User: The target is an XRE-family helix-turn-helix domain from a DNA-binding transcriptional regulator of Lactobacillales. The binder is a nanobody, numbered sequentially along its chain.

Target: MKNKVRGYRTMGGYNQKQLADILEITPQSLSAKENGRRSFNDFEKVLLLDLFKEIEPELTIDKLFFDQEVSKS

Starting nanobody: DVQLVESGGGLVQPGGSLRLSCAYSGSGFRILIIDWYRQAPGKERELVAGIIISEFSSADSTNYADSVKGRFTISRDSAKNTVYLQMNSLKPEDTAVYYCNAKALRNRVGYKYWGQGTQVTVSS

Co-folded model of the target and the binder:
Amino acid sequence: MKNKVRGYRTMGGYNQKQLADILEITPQSLSAKENGRRSFNDFEKVLLLDLFKEIEPELTIDKLFFDQEVSKS
Amino acid sequence: DVQLVESGGGLVQPGGSLRLSCAYSGSGFRILIIDWYRQAPGKERELVAGIIISEFSSADSTNYADSVKGRFTISRDSAKNTVYLQMNSLKPEDTAVYYCNAKALRNRVGYKYWGQGTQVTVSS
């Protein structure tokens, strides 16, 4: 399932090491999750949503973790 | 820096209840997570319960160690910057020092802070 975590991480000014440290995972694991090779767990999803709502207060789980835009690939 | 002050510990009989409080503060930090840990004599410190401090949604996400599920409830009062651990149906095995722990954010960097702990003793 495609997600927008990399996009929001970049907008927030986080590099992968910083966000990985916050989630308590390795940067390699974060990269795999951002690329859709591994899934974020429920705890990670809630934390990321709350963190990224600072950028976009109306952000939802569906928008962040599911592709609802017309530009699906 | 972040400061954490635990309170509410004490001596209680098996089957009894206690409510622990963790007052948190930290100018310049965003508190992301408050966890309760406990450490019994001769044992390693272990996670008991955790709560995500949600600044932008009305619901908090919580998690519990299997050994306390159904007996302990973590909650918070955001107006008082305080997290609570309601401990019901207490057993002698719950005897430990209980520590509040915070994961906090400043300038995109995460930090961990510990309180000094509060003693809980469950004894006949």
């Amino acid at each position: 399932m495609k997600n927008k975590v990399r996009g929001y991480r970049t907008m927030g000014g986080y590099n992968q090491k910083q966000l990985a440290d916050i989630l308590e995972i390795t940067p390699q694991s974060l990269s795999a999750k951002e690329n859709g090779r591994r899934s974020f767990n429920d705890f990670e999803k809630v934390l990321l949503l709350d963190l990224f709502k600072e950028i976009e207060p109306e952000l939802t789980i569906d928008k962040l973790f599911f592709d609802q835009e017309v530009s699906k690939s | 820096d972040v400061q954490l002050v635990e309170s509410g510990g004490g001596l209680v009989q098996p089957g009894g209840s206690l409510r622990l409080s963790c007052a948190y503060s930290g100018s310049g930090f965003r508190i992301l997570i408050i966890d309760w840990y406990r450490q019994a004599p001769g044992k390693e410190r272990e996670l008991v319960a955790g709560i995500i401090i949600s600044e932008f949604s009305s619901a908090d996400s919580t998690n519990y160690a299997d050994s306390v599920k159904g007996r302990f409830t973590i909650s918070r009062d955001s107006a008082k910057n305080t997290v609570y651990l309601q401990m019901n149906s207490l057993k002698p095995e719950d005897t430990a020092v209980y520590y509040c722990n915070a994961k906090a954010l400043r300038n995109r960097v995460g930090y961990k802070y510990w309180g000094q702990g509060t003693q809980v003793t469950v004894s006949s």

What is the site like?

Reply: It is mostly helical, with the target's hydrophobic Ile22, Phe43, Val46 and Leu47, its acidic Glu24, Asp50 and Glu54, and a loop carrying Gly13 and Tyr14. All structures and outcomes here are computed predictions, untested by experiment.

User: After mutating the binder's Arg108 to Gly and Lys112 to Arg, does binding go down?

Reply: Yes, predicted binding falls sharply. In CDR3, Arg108 hydrogen-bonds to the target's Gly12 and Gly13 backbone and lies against Gly13 and Tyr14, while Lys112 forms a salt bridge with Glu24. The variant has no reliable placement. Glycine's lack of a side chain may matter, but the mutations come together.

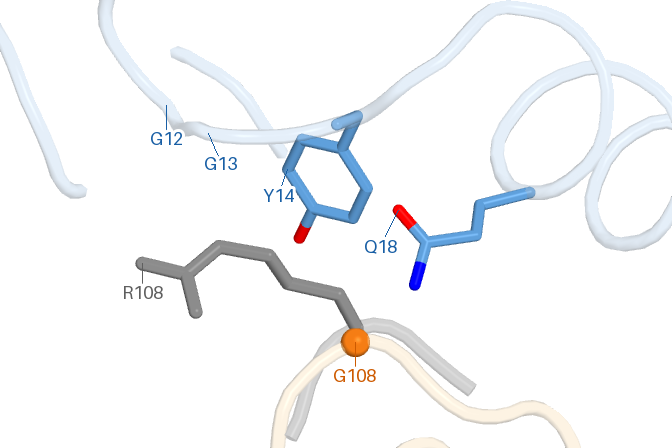
Arg108 to Gly, overlaid on the earlier pose near Gly12, Gly13, Tyr14 and Gln18, with the old side chain gray, the new orange and the target blue. Only one of the repeated predictions is pictured each time, with dashes for its possible hydrogen bonds; the text follows the consensus of the predictions, so the two can differ.

User: Is the Ser54 to His version a better binder than the best design so far?

Reply: No, it is predicted to be poorer. Ser54 in CDR2 hydrogen-bonds to the target's Asp50, whereas histidine only rests against it. The larger ring may fit awkwardly here.

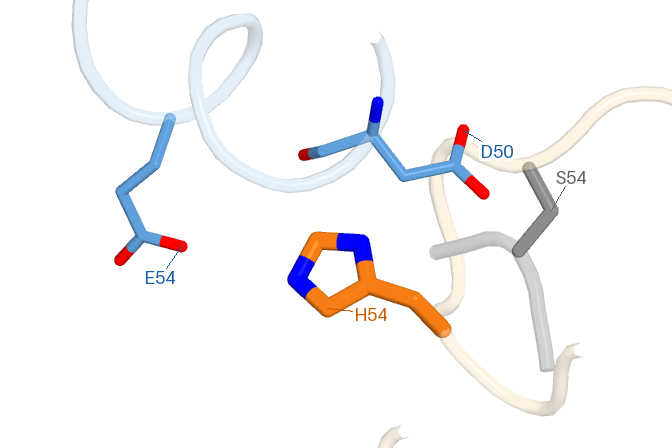
Ser54 to His beside the target's Asp50 and Glu54.

User: Will the design with Asn107 to Ser and Lys112 to Arg bind worse?

Reply: No, about equally in the prediction, so neither mutation is kept. In CDR3, Asn107 grazes the target's Gln18, and serine makes no lasting contact. Arg112 forms salt bridges with Asp21 as well as Glu24, and the binder's Lys103 gains a hydrogen bond to the Asp21 backbone, without net benefit.

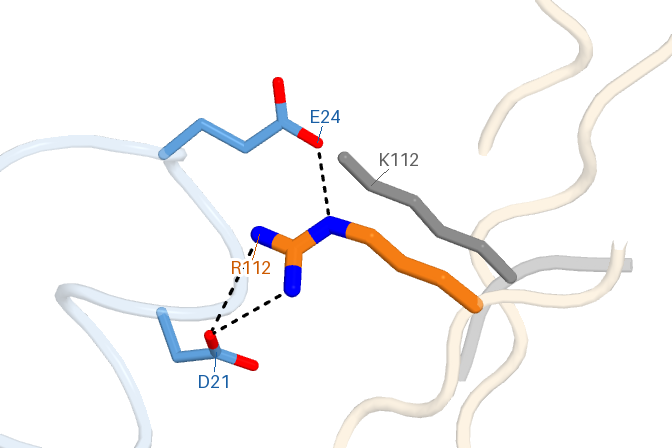
Lys112 to Arg with the target's Asp21 and Glu24.

User: Would Arg108 to Leu tighten or loosen the grip?

Reply: Loosen it greatly, as modelled. Leucine cannot make arginine's side-chain hydrogen bonds to the target's Gly12 and Gly13, and no dependable pose emerges. Those bonds may help hold CDR3 in this design.

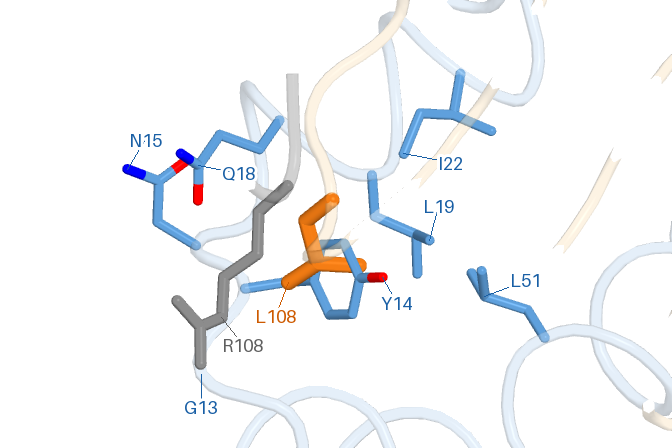
Arg108 to Leu, overlaid on the earlier pose near the target's Gly13, Tyr14 and Gln18.

User: After Leu105 to Met and Arg108 to Met, does binding drop?

Reply: Yes, the predicted drop is large. Leu105 in CDR3 normally sits against the target's Ile22, and methionine lacks the hydrogen-bonding tip of Arg108. The complex becomes too uncertain to read, and neither mutation can be singled out.

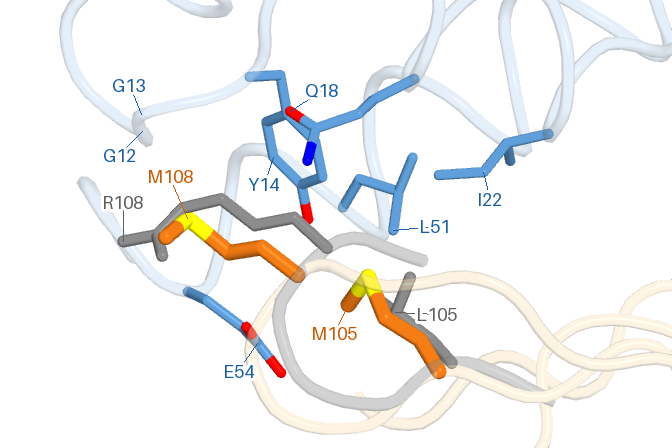
Arg108 to Met and Leu105 to Met near the target's Gly13, Tyr14 and Ile22.

User: Is the Phe56 to Gln version the better binder?

Reply: No, it is computed to be poorer. Phe56 in CDR2 lies across the target's Asp50, Lys53 and Glu54, and its backbone hydrogen-bonds to Asp50. Glutamine keeps only the Lys53 contact, suggesting that a broad ring suits this surface. Elsewhere, the binder's Leu105 leaves Ile22, and its Asp35 approaches the target's like-charged Glu24.

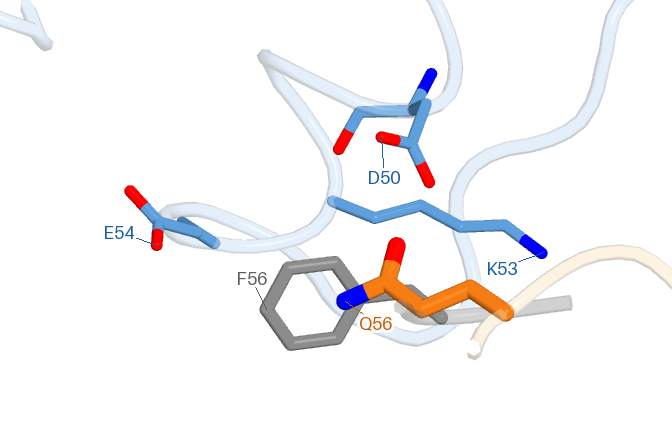
Phe56 to Gln with the target's Asp50, Lys53 and Glu54.

User: Is the Leu32 to Gly variant going to bind worse?

Reply: Yes, far worse by prediction. Leu32 in CDR1 only brushes the target's Ile22, Leu47 and Leu51, yet with glycine the binder finds no convincing position. Such light contacts hardly explain that; leucine may also support the loop's shape.

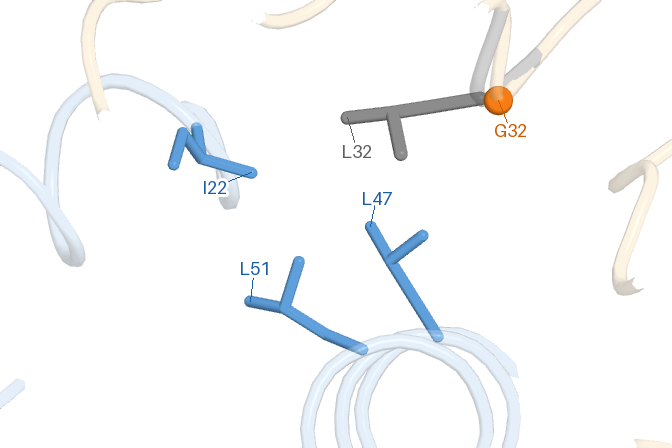
Leu32 to Gly, overlaid on the earlier pose near the target's Ile22, Leu47 and Leu51.

User: Would Arg108 to Trp tighten or loosen the hold?

Reply: It is expected to loosen it greatly. Arginine's contacts with the target's Gly12 to Tyr14 stretch give way to an uncertain pose. A rigid, bulky ring may be a poor substitute for a flexible hydrogen-bond donor.

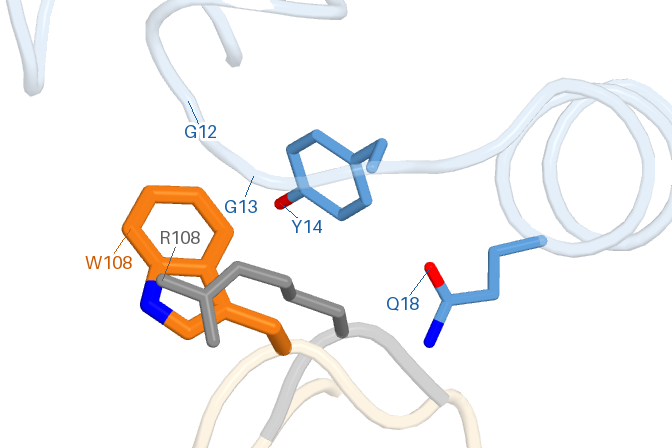
Arg108 to Trp near the target's Gly12, Gly13, Tyr14 and Gln18.

User: Does binding go down after Leu32 to Val and Ser54 to Asn?

Reply: Yes, steeply in the prediction. Valine shortens the side chain facing the target's Ile22, Leu47 and Leu51, while asparagine enlarges the one bonded to Asp50. No trustworthy arrangement remains, and either mutation could be responsible.

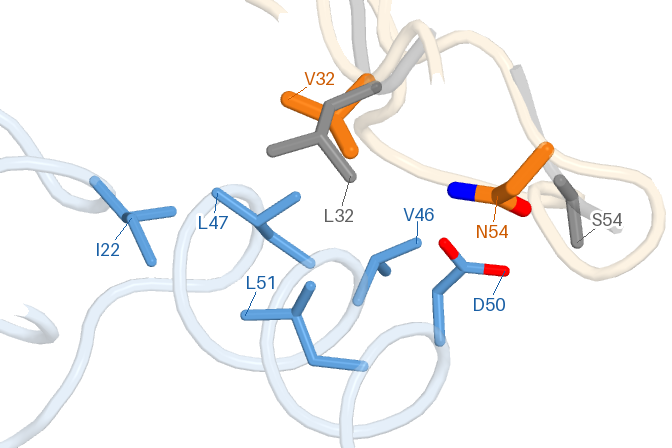
Leu32 to Val and Ser54 to Asn near the target's Ile22, Leu47, Asp50 and Leu51.

User: Is the design with Ile52 to Asp and Leu105 to Val better than the best design so far?

Reply: No, it is predicted to be much poorer. Ile52 in CDR2 nestles against the target's Phe43, Val46 and Leu47, and Leu105 against Ile22. The variant does not settle reliably. Burying a charge on that hydrophobic patch is probably costly, though the shorter valine may contribute.

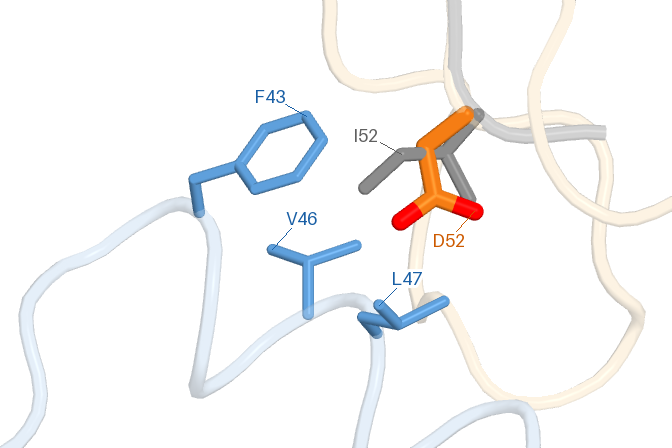
Ile52 to Asp, overlaid on the earlier pose near the target's Phe43, Val46 and Leu47.

User: Will the variant with Lys103 to Arg and Arg108 to Leu bind worse?

Reply: No, about equally as modelled, and it is not carried forward. Leu108 loses the hydrogen bonds but still lies against the target's Gly13 and Tyr14. Arg103 in CDR3 keeps lysine's packing and salt bridge with Glu24 and adds a hydrogen bond to the Ile22 backbone. Since Arg108 to Leu alone fares so badly, Arg103 appears to compensate.

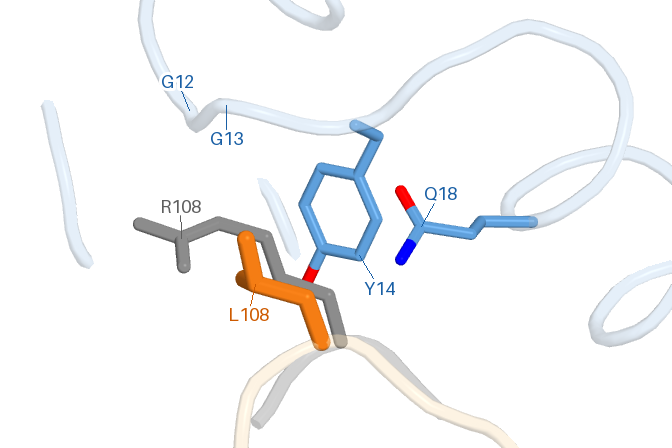
Arg108 to Leu with the target's Gly12, Gly13, Tyr14 and Gln18.

User: Would Asn107 to Ser alone tighten or loosen the grip?

Reply: Loosen it greatly, the prediction says. The binding position becomes doubtful, which asparagine's faint touch on the target's Gln18 does not explain. The same mutation is tolerated alongside Lys112 to Arg, so that arginine may offset it.

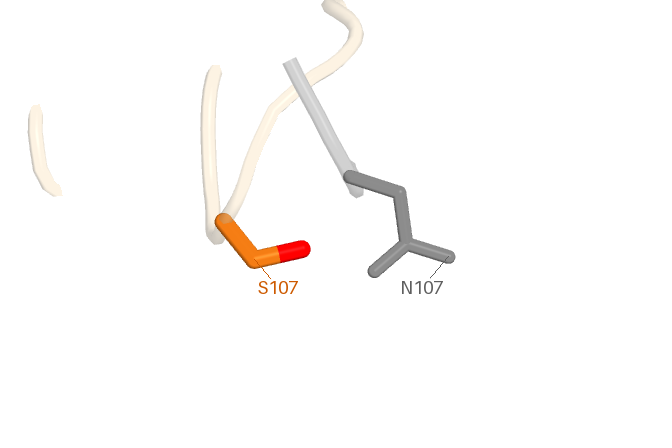
Asn107 to Ser, overlaid on the earlier pose, with no target residue near enough to draw.

User: After Glu55 to Leu, does binding go down?

Reply: No, predicted binding stays level, so the starting design remains the best so far. Glu55 in CDR2 hydrogen-bonds to the target's Asp50 through its backbone, while leucine only skims Asp50. Neither that bond nor the charge seems essential.

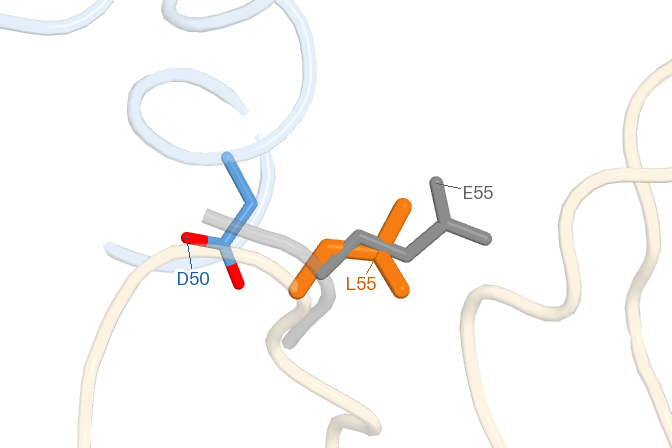
Glu55 to Leu beside the target's Asp50.

User: Is the Gly110 to Leu version a better binder?

Reply: Yes, it is predicted to be better and becomes the best design so far. Gly110 in CDR3 scarcely reaches the target's Ile22, whereas leucine packs against it, probably covering exposed hydrophobic surface.

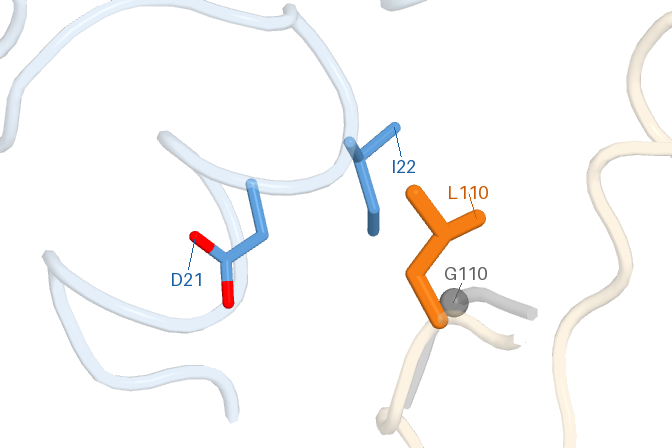
Gly110 to Leu with the target's Asp21 and Ile22.

User: Will adding Ile33 to Trp and Ser54 to Pro make that design bind worse?

Reply: No, better by prediction, and both are kept. In CDR1, Ile33 contacts the target's Phe43 and Leu47, and tryptophan extends this to Ile22 and Glu24. Pro54 gives up serine's hydrogen bond to Asp50, but the binder's Ser57 now bonds to Asp50 through its backbone and meets Lys53. The binder's Arg30 also reaches Leu51, while its Lys103 loses Glu24 and its Leu105 loses Tyr14. Wider packing and a stiffer CDR2 could each help, but their effects cannot be separated.

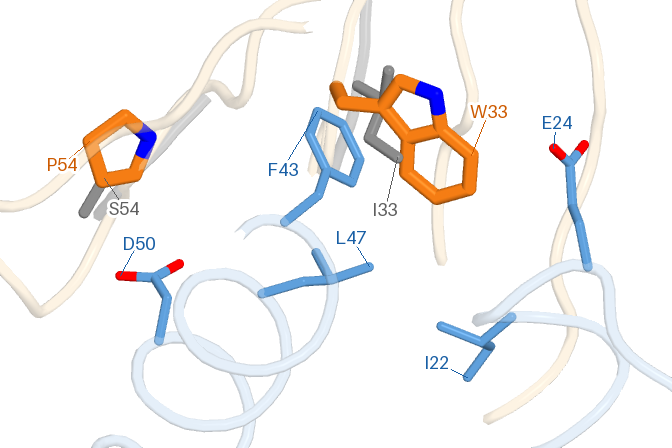
Ile33 to Trp and Ser54 to Pro with the target's Ile22, Glu24, Phe43, Leu47 and Asp50.

User: Would Leu105 to Phe then tighten or loosen the grip?

Reply: Loosen it, as computed, so leucine stays. Phenylalanine keeps the contact with the target's Ile22 and adds Tyr14 and Leu51. The contacts do not explain the loss, though the ring may crowd its neighbors.

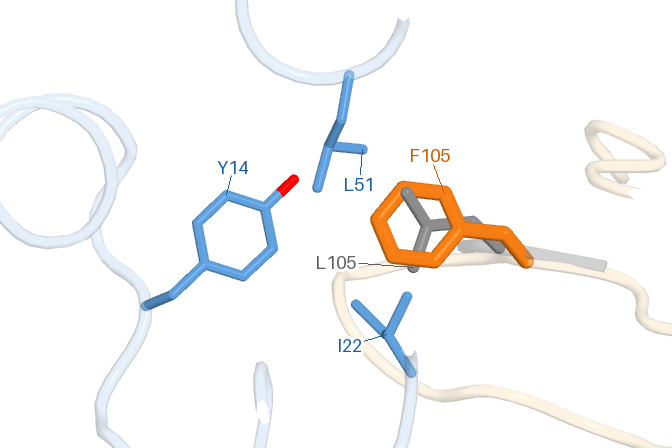
Leu105 to Phe with the target's Tyr14, Ile22 and Leu51.

User: Which design is best overall, and what does this target want?

Reply: The best carries Ile33 to Trp, Ser54 to Pro and Gly110 to Leu. It is predicted to bind far better than the start, with a confidently modelled interface.

Final nanobody: DVQLVESGGGLVQPGGSLRLSCAYSGSGFRILWIDWYRQAPGKERELVAGIIIPEFSSADSTNYADSVKGRFTISRDSAKNTVYLQMNSLKPEDTAVYYCNAKALRNRVLYKYWGQGTQVTVSS

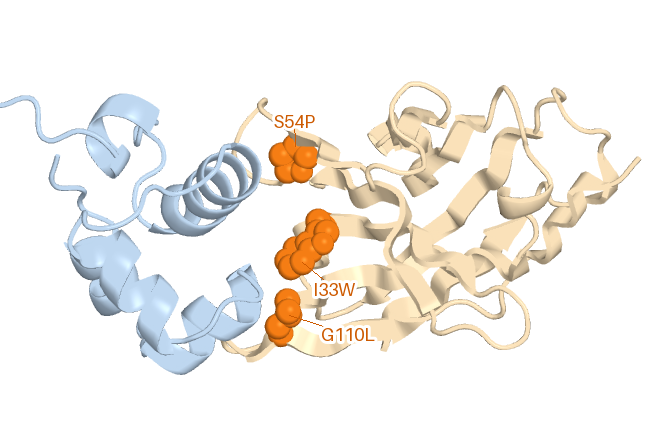
The final complex, with the target pale blue, the binder pale orange and the mutated side chains as orange spheres.

The predictions favor hydrophobic cover for the target's Ile22, Phe43, Val46 and Leu47, supplied by the binder's Leu32, Trp33, Ile52, Leu105 and Leu110. Around that patch, they favor positive side chains facing the acidic residues: the binder's Arg30 at Asp50 and Glu54, and its Lys112 at Glu24. In CDR2, they favor backbone hydrogen bonds to the target's Asp50, an aromatic ring at position 56, and Pro54 in combination with Trp33. In CDR3, Arg108 suits the target's Gly13 and Tyr14, with leucine tolerated only alongside Arg103.

They disfavor glycine at binder position 32, histidine at 54, glutamine at 56, phenylalanine at 105, lone replacements of Asn107 or Arg108, and probably a charge at 52.